# Minibinder designs against bacterial prephenate dehydratase

The starting design is a 78-residue minibinder that lays two helices against a bacterial prephenate dehydratase, an enzyme of phenylalanine biosynthesis.

Target sequence: METTTPIQDTTRWRVAYQGGPGSNSERAGLTLLAERFVGWPFASFAEATATLASGQADGVLIPVFNSTTGPIHEAIAAISPHDFVVLDTLTLAIEHYLLGNRDAGRHSIVQVLAHPQVAAQCAGWIRRRGYTPVLVDDGALQAADLLQSGRRDIAILGPKGIGDATGLYCIEGPVQDRSDNRTTFRLLTRRELFEPRA

Starting design: SKPWKDLTKEEKDAVIAKHIIEIILEPLANIKDKKEREELYKIMKETFDEYLKIYEKYEGKKAVDKYYKEAEKIMKRN

Backbone model:
């Protein structure tokens, strides 16, 4: 007796992205690929895209547009040298939270660490609070060091998932300037992998 | 077409400009509310026009006409 079962595509995808655990890029990858997503975080868009171009990764997840800040030039410049193809597109609602150590509060915080995109999306709020923005590659990448330091004068701006992933506390949020803040992500791969049959 | 490494700075700028133009148009097309779409376009208009000039300078007026038509179509829906 012969059993015929449809072959499910359970291939795990090594997907490079800029950011870290708990980041919106990680959330986008999990949303698009679920259990197939194997995230490879990098400090820069250029590093992430180079990893796909070299064949080390199967895809790259790149934020290309934000409804508050417009096109994300650094990310677009990073993909422009390559003949990548778009496998999928996802637009996510983006919320930013003020994250810090236990007992940190809005009156103890002096500096907020944020990716340039996050800082731009929260610019009015940062100004109203009087905090000093310190631009970093990604808030998720800074979170473990902040937690271990115990400092209460520094906080991170980023998604709530950073707190869940690292143990930092949510001090305030959402704090992005627009309640309808959204970012569009593209999942890209190399053309030779997914070229349609001619 | 030429490999990226063989492009001049101006050619690279044109490729990036084309990508930015297209990336601006895609999210605008996906916003269903006309007022919201118009508001975002006002924010992005200076950027859109700037990159269209960069692209036009290298690829000519015919190459940019389709993008002006696409933007007009998107903004007139609803």
């Amino acid at each position: 007796m012969e059993t015929t079962t449809p072959i499910q595509d359970t291939t795990r995808w090594r997907v490079a992205y800029q950011g870290g655990p708990g980041s919106n890029s990680e959330r986008a990858g999990l949303t698009l690929l679920a259990e197939r997503f194997v995230g490879w975080p990098f400090a820069s868009f250029a590093e992430a895209t180079a990893t796909l171009a070299s064949g080390q990764a199967d895809g790259v997840l790149i934020p290309v547009f934000n409804s508050t800040t417009g096109p994300i030039h650094e990310a677009i410049a990073a993909i422009s040298p390559h003949d990548f193809v778009v496998l999928d597109t996802l637009t996510l609602a983006i919320e930013h939270y003020l994250l810090g150590n236990r007992d940190a509060g809005r009156h103890s915080i002096v500096q907020v660490l944020a990716h340039p995109q996050v800082a731009a999306q929260c610019a009015g709020w940062i100004r109203r609070r009087g905090y000093t923005p310190v631009l970093v590659d990604d808030g998720a990448l800074q979170a473990a060091d902040l937690l271990q330091s115990g400092r209460r004068d520094i906080a991170i701006l980023g998604p709530k998932g950073i707190g869940d992933a690292t143990g930092l506390y949510c001090i305030e949020g959402p704090v992005q300037d627009r309640s309808d803040n959204r970012t569009t992500f593209r999942l890209l791969t190399r053309r030779e992998l997914f070229e349609p049959r001619a | 077409s030429k490999p990226w490494k063989d492009l001049t700075k101006e050619e690279k700028d044109a490729v990036i400009a084309k990508h930015i133009i297209e990336i601006i148009l895609e999210p605008l097309a996906n916003i269903k509310d006309k007022k919201e779409r118009e508001e975002l376009y006002k924010i992005m208009k200076e950027t859109f026009d700037e990159y269209l000039k960069i692209y036009e300078k290298y690829e000519g007026k015919k190459a940019v006409d389709k993008y002006y038509k696409e933007a007009e179509k998107i903004m007139k829906r609803n």

On binder helix 1, I16, I20, I23, I24 and P27 cover a largely nonpolar patch formed by the target's strand residues V64, F65 and P71 and helix residues H73, I76 and A77. Binder helix 2 adds L40, M44 and Y51, while W4 reaches in from a loop. Hydrogen bonds and salt bridges border the patch.

Every structure and outcome here is computed, and none has been confirmed by experiment. Each design makes one mutation in the binder and is compared with the running best, initially the starting design.

## 1. I23Q

I23Q puts a polar amide on helix 1, where isoleucine rests against target V64, F65, I76 and R186. This design is predicted to bind far more loosely than the running best and is set aside. No reliable bound arrangement emerges, so there are no new contacts to read. Glutamine probably pays to shed water in a mostly nonpolar site that offers little in return.

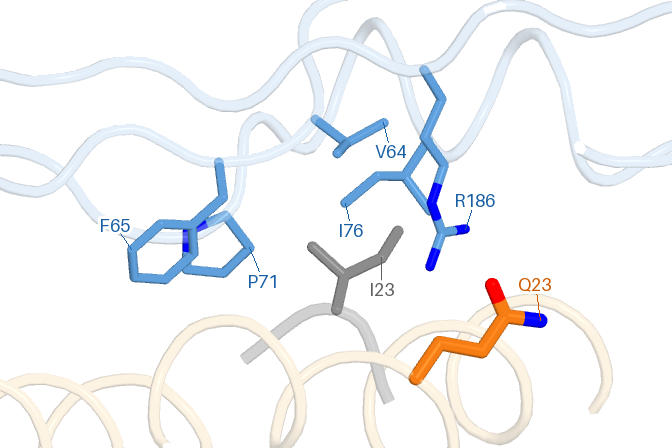
I23Q laid onto the earlier design's pose, with the old side chain in gray, the new one in orange and target V64, F65, P71, I76 and R186 in blue. In every panel, a dashed line is a polar contact in that particular model; the text follows the consensus of the predictions, so the two can differ.

## 2. I20L

I20L swaps in an isomer of the helix 1 isoleucine that touches target P71, H73 and I76. Applied to this binder, it is predicted to be highly detrimental to binding, and I20 stays. The variant cannot be placed on the target with confidence. Size and hydrophobicity hardly change, so shape is the likely cause: leucine branches one carbon farther from the backbone.

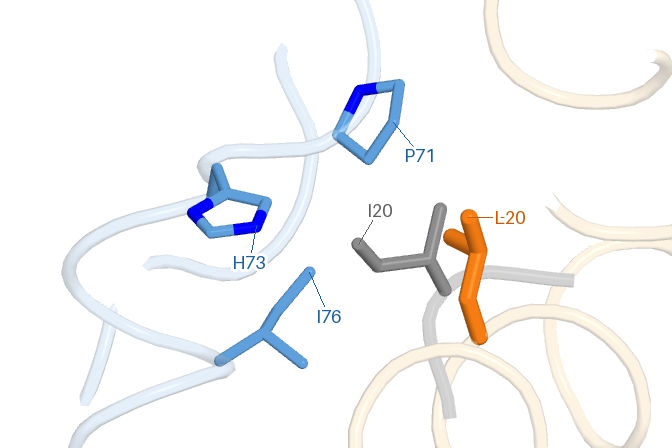
I20L overlaid on the earlier design's pose, beside target P71, H73 and I76.

## 3. T47Y

T47Y enlarges a helix 2 residue that only grazes target P71. Under this mutation, predicted affinity goes down, and threonine is retained. The tyrosine lies against target G70 and P71 and hydrogen-bonds to the backbone of T69. These added contacts do not explain the loss, though fitting the ring may carry a cost in strain or desolvation.

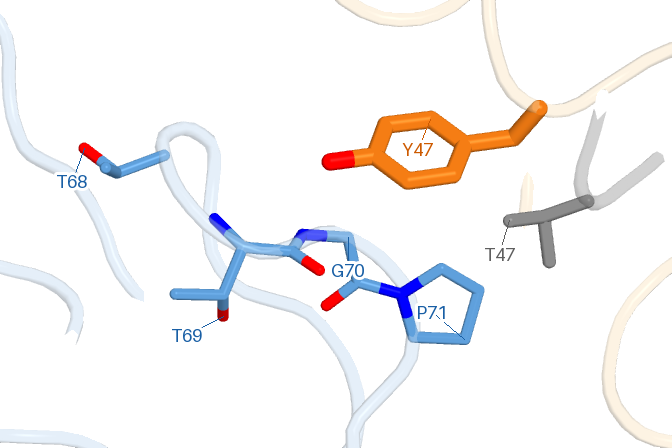
T47Y beside target T68, T69, G70 and P71.

## 4. I20V

I20V trims a carbon from the side chain that meets target P71, H73 and I76. Predicted binding is about the same as for the running best, which keeps I20. Valine reaches the same target residues. Elsewhere, binder I16 leaves target A77, and binder H19 loses its hydrogen bond to target S80 while gaining contact with I76. Set beside I20L, this suggests that branching at the β-carbon, shared by valine and isoleucine, matters more here than volume.

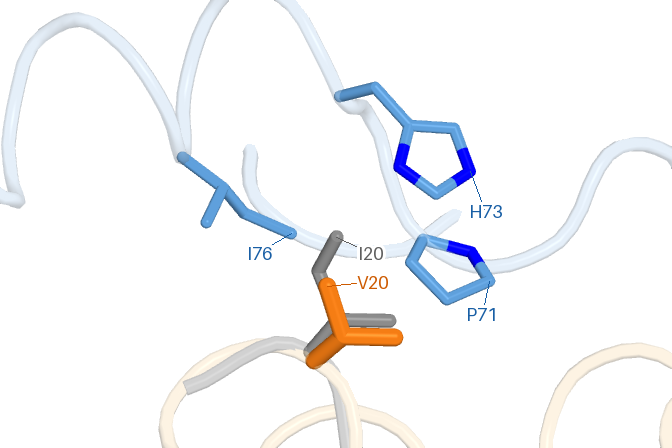
I20V with target P71, H73 and I76.

## 5. I23D

I23D introduces a short acid where isoleucine contacts target V64, F65, I76 and R186. The mutation is predicted to be severely detrimental to binding and is dropped. The modelled complex is too uncertain to interpret. Although target R186 could offer a countercharge, burying a carboxylate among the nonpolar neighbours probably costs much more than that pairing would repay.

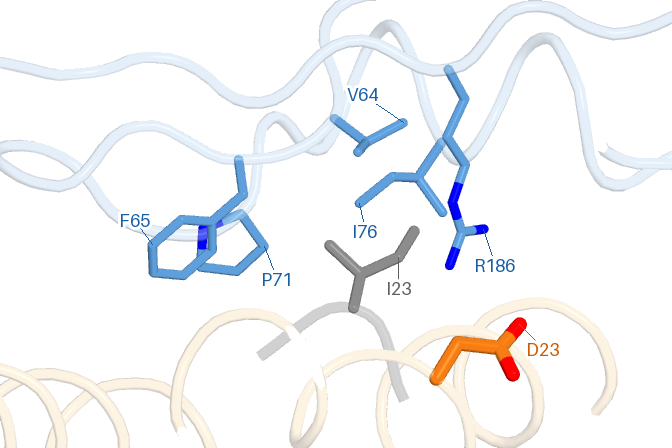
I23D laid onto the earlier design's pose, among target V64, F65, P71, I76 and R186.

## 6. I23V

I23V shortens the same isoleucine, keeping a nonpolar, β-branched residue opposite target V64, F65, I76 and R186. Computed affinity falls steeply, and the running best is unchanged. No dependable binding mode is found. Position 23 seems to need reach as well as hydrophobicity, so the trim tolerated at position 20 may leave a gap here.

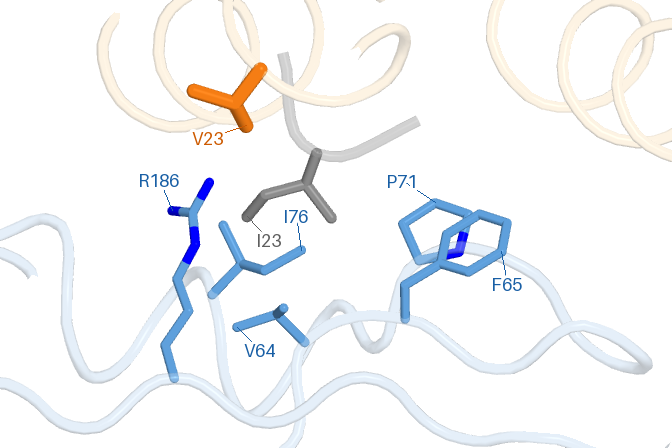
I23V overlaid on the earlier design's pose, with target V64, F65, P71, I76 and R186.

## 7. E26D

E26D shortens the helix 1 acid that forms a salt bridge with target R186. In predicted binding, this design is practically indistinguishable from the running best, and it is not carried forward. Aspartate has no lasting contact with the target. Binder I16 and I20 lose touch with target A77 and H73, respectively, and binder H19 trades its hydrogen bond to target S80 for contact with I76. The salt bridge appears to contribute little, perhaps because water competes for both charges.

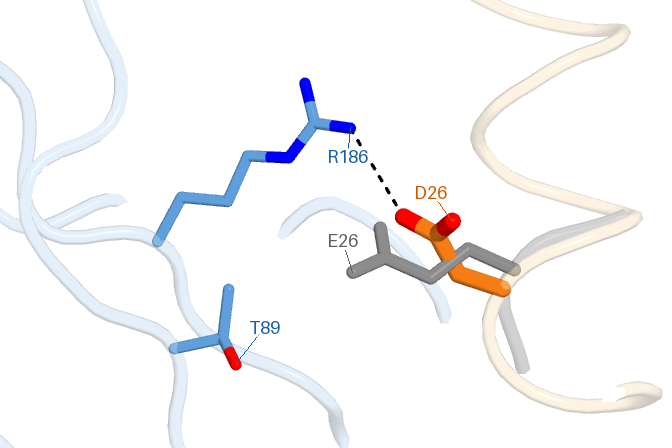
E26D near target T89 and R186.

## 8. E36N

E36N replaces a helix 2 glutamate that pairs with target R182 but also lies near the like charge of target D180. It is predicted to be strongly detrimental to binding, so E36 stays. The binder's placement becomes uncertain. Losing the attraction to R182 may outweigh any relief from repulsion, and asparagine also favors a helix less than glutamate does. This design cannot separate those effects.

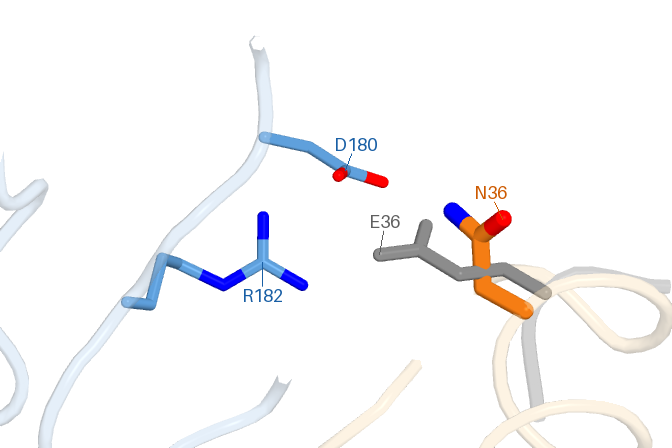
E36N laid onto the earlier design's pose, near target D180 and R182.

## 9. L40W

L40W puts a bulky indole on helix 2, where leucine sits against target F65 and S67. Under this mutation, expected affinity drops sharply, and leucine is kept. The prediction gives no trustworthy arrangement of the two chains. The space beside target F65 probably accommodates a medium aliphatic side chain but not a rigid double ring.

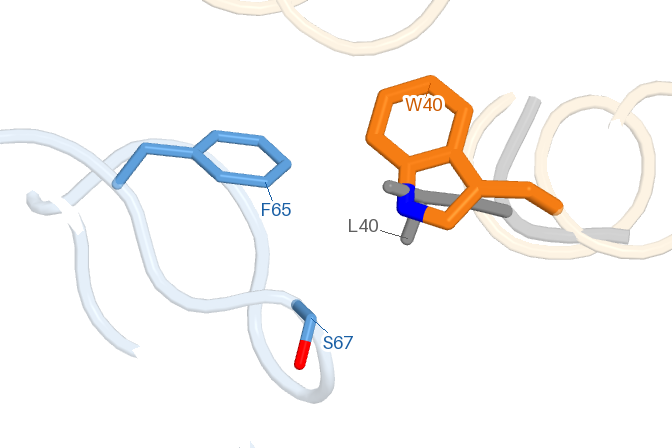
L40W beside target F65 and S67.

## 10. H19N

H19N replaces a helix 1 histidine that both leans on target S80 and hydrogen-bonds to it. This design is predicted to bind far more tightly and becomes the running best. Asparagine keeps the hydrogen bond without the ring's packing, while binder E39 loses its salt bridge to target R178. The contacts alone do not account for so large a gain. One possibility is that the smaller amide satisfies the serine with less crowding.

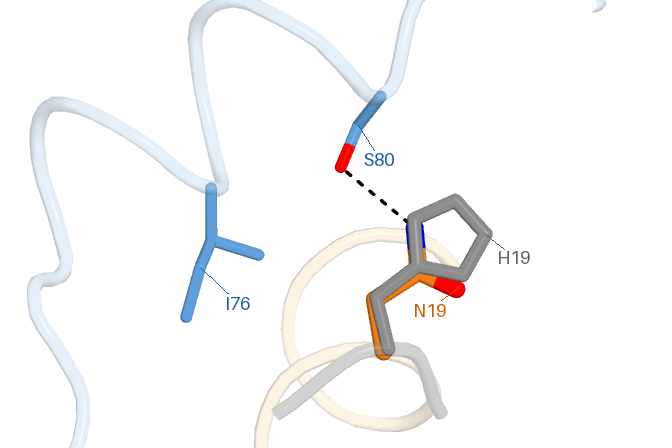
H19N with target I76 and S80.

## 11. Y51D

Y51D, made with H19N in place, substitutes an acid for the helix 2 ring that rests on target H73. It is predicted to be very detrimental to binding and is not kept. Aspartate hydrogen-bonds to H73, and the interface shifts. Binder I23 moves from target F65 to P71, and binder E26 loses target R186. Binder E39 regains target R178, while binder E36 comes close to the negative charge of target D180. The new hydrogen bond apparently cannot replace the ring's support.

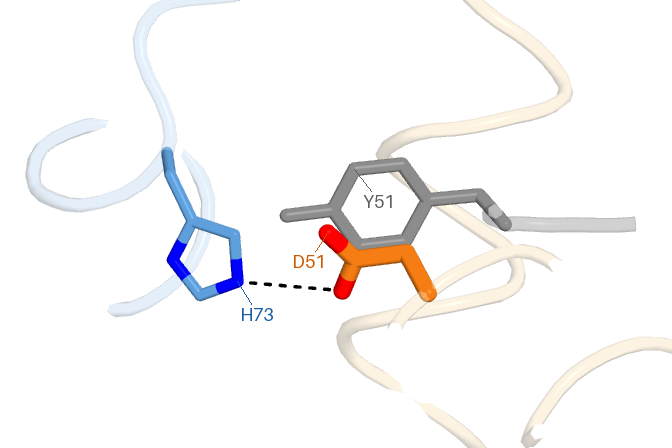
Y51D next to target H73.

## 12. I23F

I23F brings an aromatic ring to the site where isoleucine meets target V64, F65, I76 and R186. Modelled affinity goes down, so I23 remains. Phenylalanine keeps V64, I76 and R186 and reaches target I79, but loses F65. Binder I16 also loses a contact that it makes with target H73 in the running best. A large hydrophobe seems able to occupy the site, though with a poorer fit. The penalty is milder than for the earlier mutations here, but those designs lack H19N.

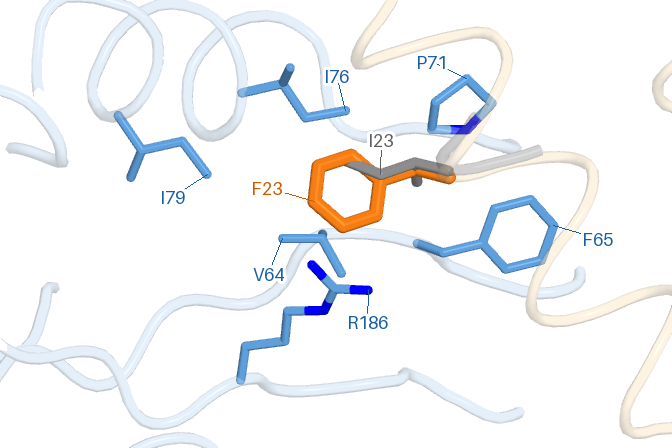
I23F among target V64, F65, P71, I76, I79 and R186.

## 13. Y51W

Y51W enlarges the aromatic side chain lying against target H73. The design is predicted to bind much more loosely than the running best and is set aside. Tryptophan still touches H73, while binder I16 no longer does, a small change that does not fully explain the drop. Together with Y51D, it suggests that the site prefers tyrosine's particular size and shape.

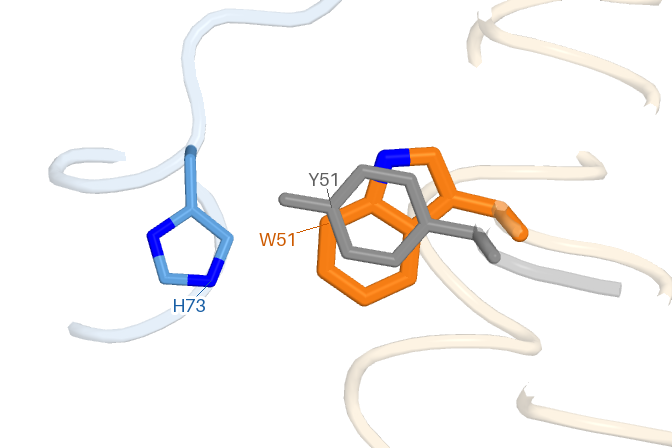
Y51W next to target H73.

## 14. W4I

W4I puts a smaller hydrophobe in the binder loop, where tryptophan covers target S80 and P81. Applied to this binder, it is predicted to harm binding greatly, and W4 stays. Isoleucine reaches only P81, and binder V15 now touches S80. The broad indole probably covers the end of the target helix in a way these smaller side chains cannot match.

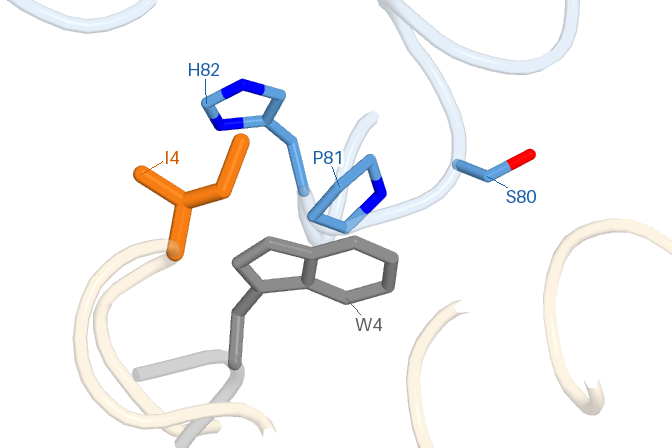
W4I beside target S80, P81 and H82.

## 15. P27E

P27E replaces the helix 1 proline that contacts target F65. Under this mutation, predicted affinity goes up, and H19N+P27E becomes the running best. Glutamate keeps the F65 contact and extends to target T184, lying against it and forming a hydrogen bond. Its methylenes likely preserve the packing while its carboxylate finds a polar partner. Removing proline may also ease the helix geometry.

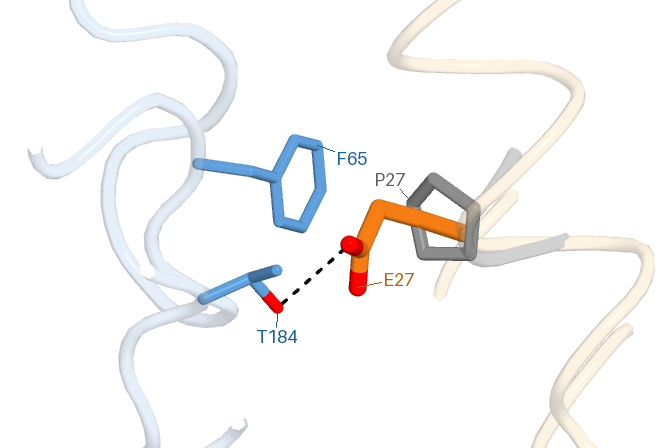
P27E with target F65 and T184.

## 16. L52A

L52A shrinks a helix 2 leucine that has no persistent contact with the target. Predicted binding is essentially level with the running best, so the mutation is not carried forward. Alanine likewise stays clear of the target. It suits a helix well, and the leucine's extra bulk seems unnecessary for the modelled interface.

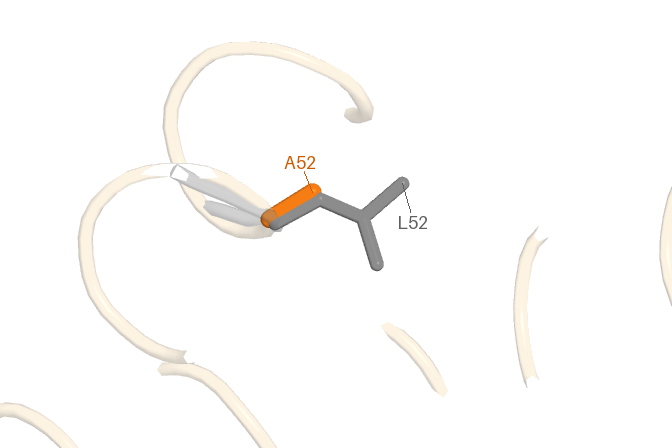
L52A, with no target residue close enough to be drawn.

## The final design

The best design overall is H19N+P27E, which is predicted to bind far better than the start and has a confidently modelled interface.

Final sequence: SKPWKDLTKEEKDAVIAKNIIEIILEELANIKDKKEREELYKIMKETFDEYLKIYEKYEGKKAVDKYYKEAEKIMKRN

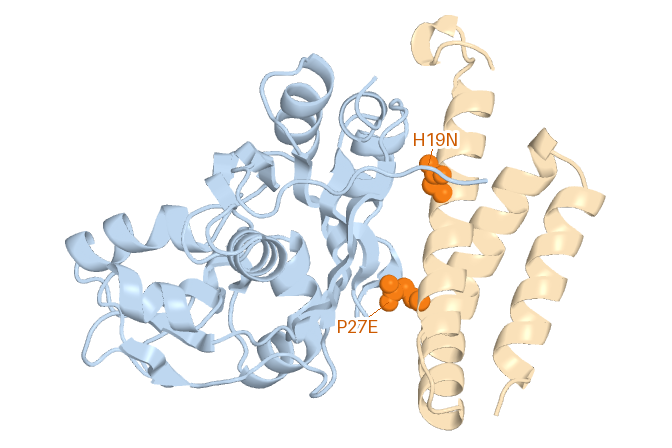
The whole final complex, with the target in pale blue, the binder in pale orange and the side chains changed by H19N+P27E as orange spheres.

## What this target wants from a binder

The predictions favor closely fitted nonpolar side chains over target V64, F65, P71 and I76. Binder position 23 does best with isoleucine, ahead of the polar, charged, shorter and aromatic alternatives tried. Position 20 accepts β-branched isoleucine or valine, and position 40 prefers leucine to tryptophan. Around this core, the favored aromatics are binder W4 over target S80 and P81, and binder Y51 against target H73.

At the polar border, the predictions favor a compact amide at binder position 19 for target S80, and glutamate at 27 to reach target T184. Binder E36 is worth keeping, although its salt bridge to target R182 is absent from the final model and its role is unclear. The salt bridge from binder E26 and the bulk of binder L52 appear dispensable.

The changes to avoid, on these predictions, are polar groups in the core, shifted branching at binder position 20, a smaller hydrophobe at 4, a short acid at 51, and extra aromatic bulk at 23, 40, 47 or 51.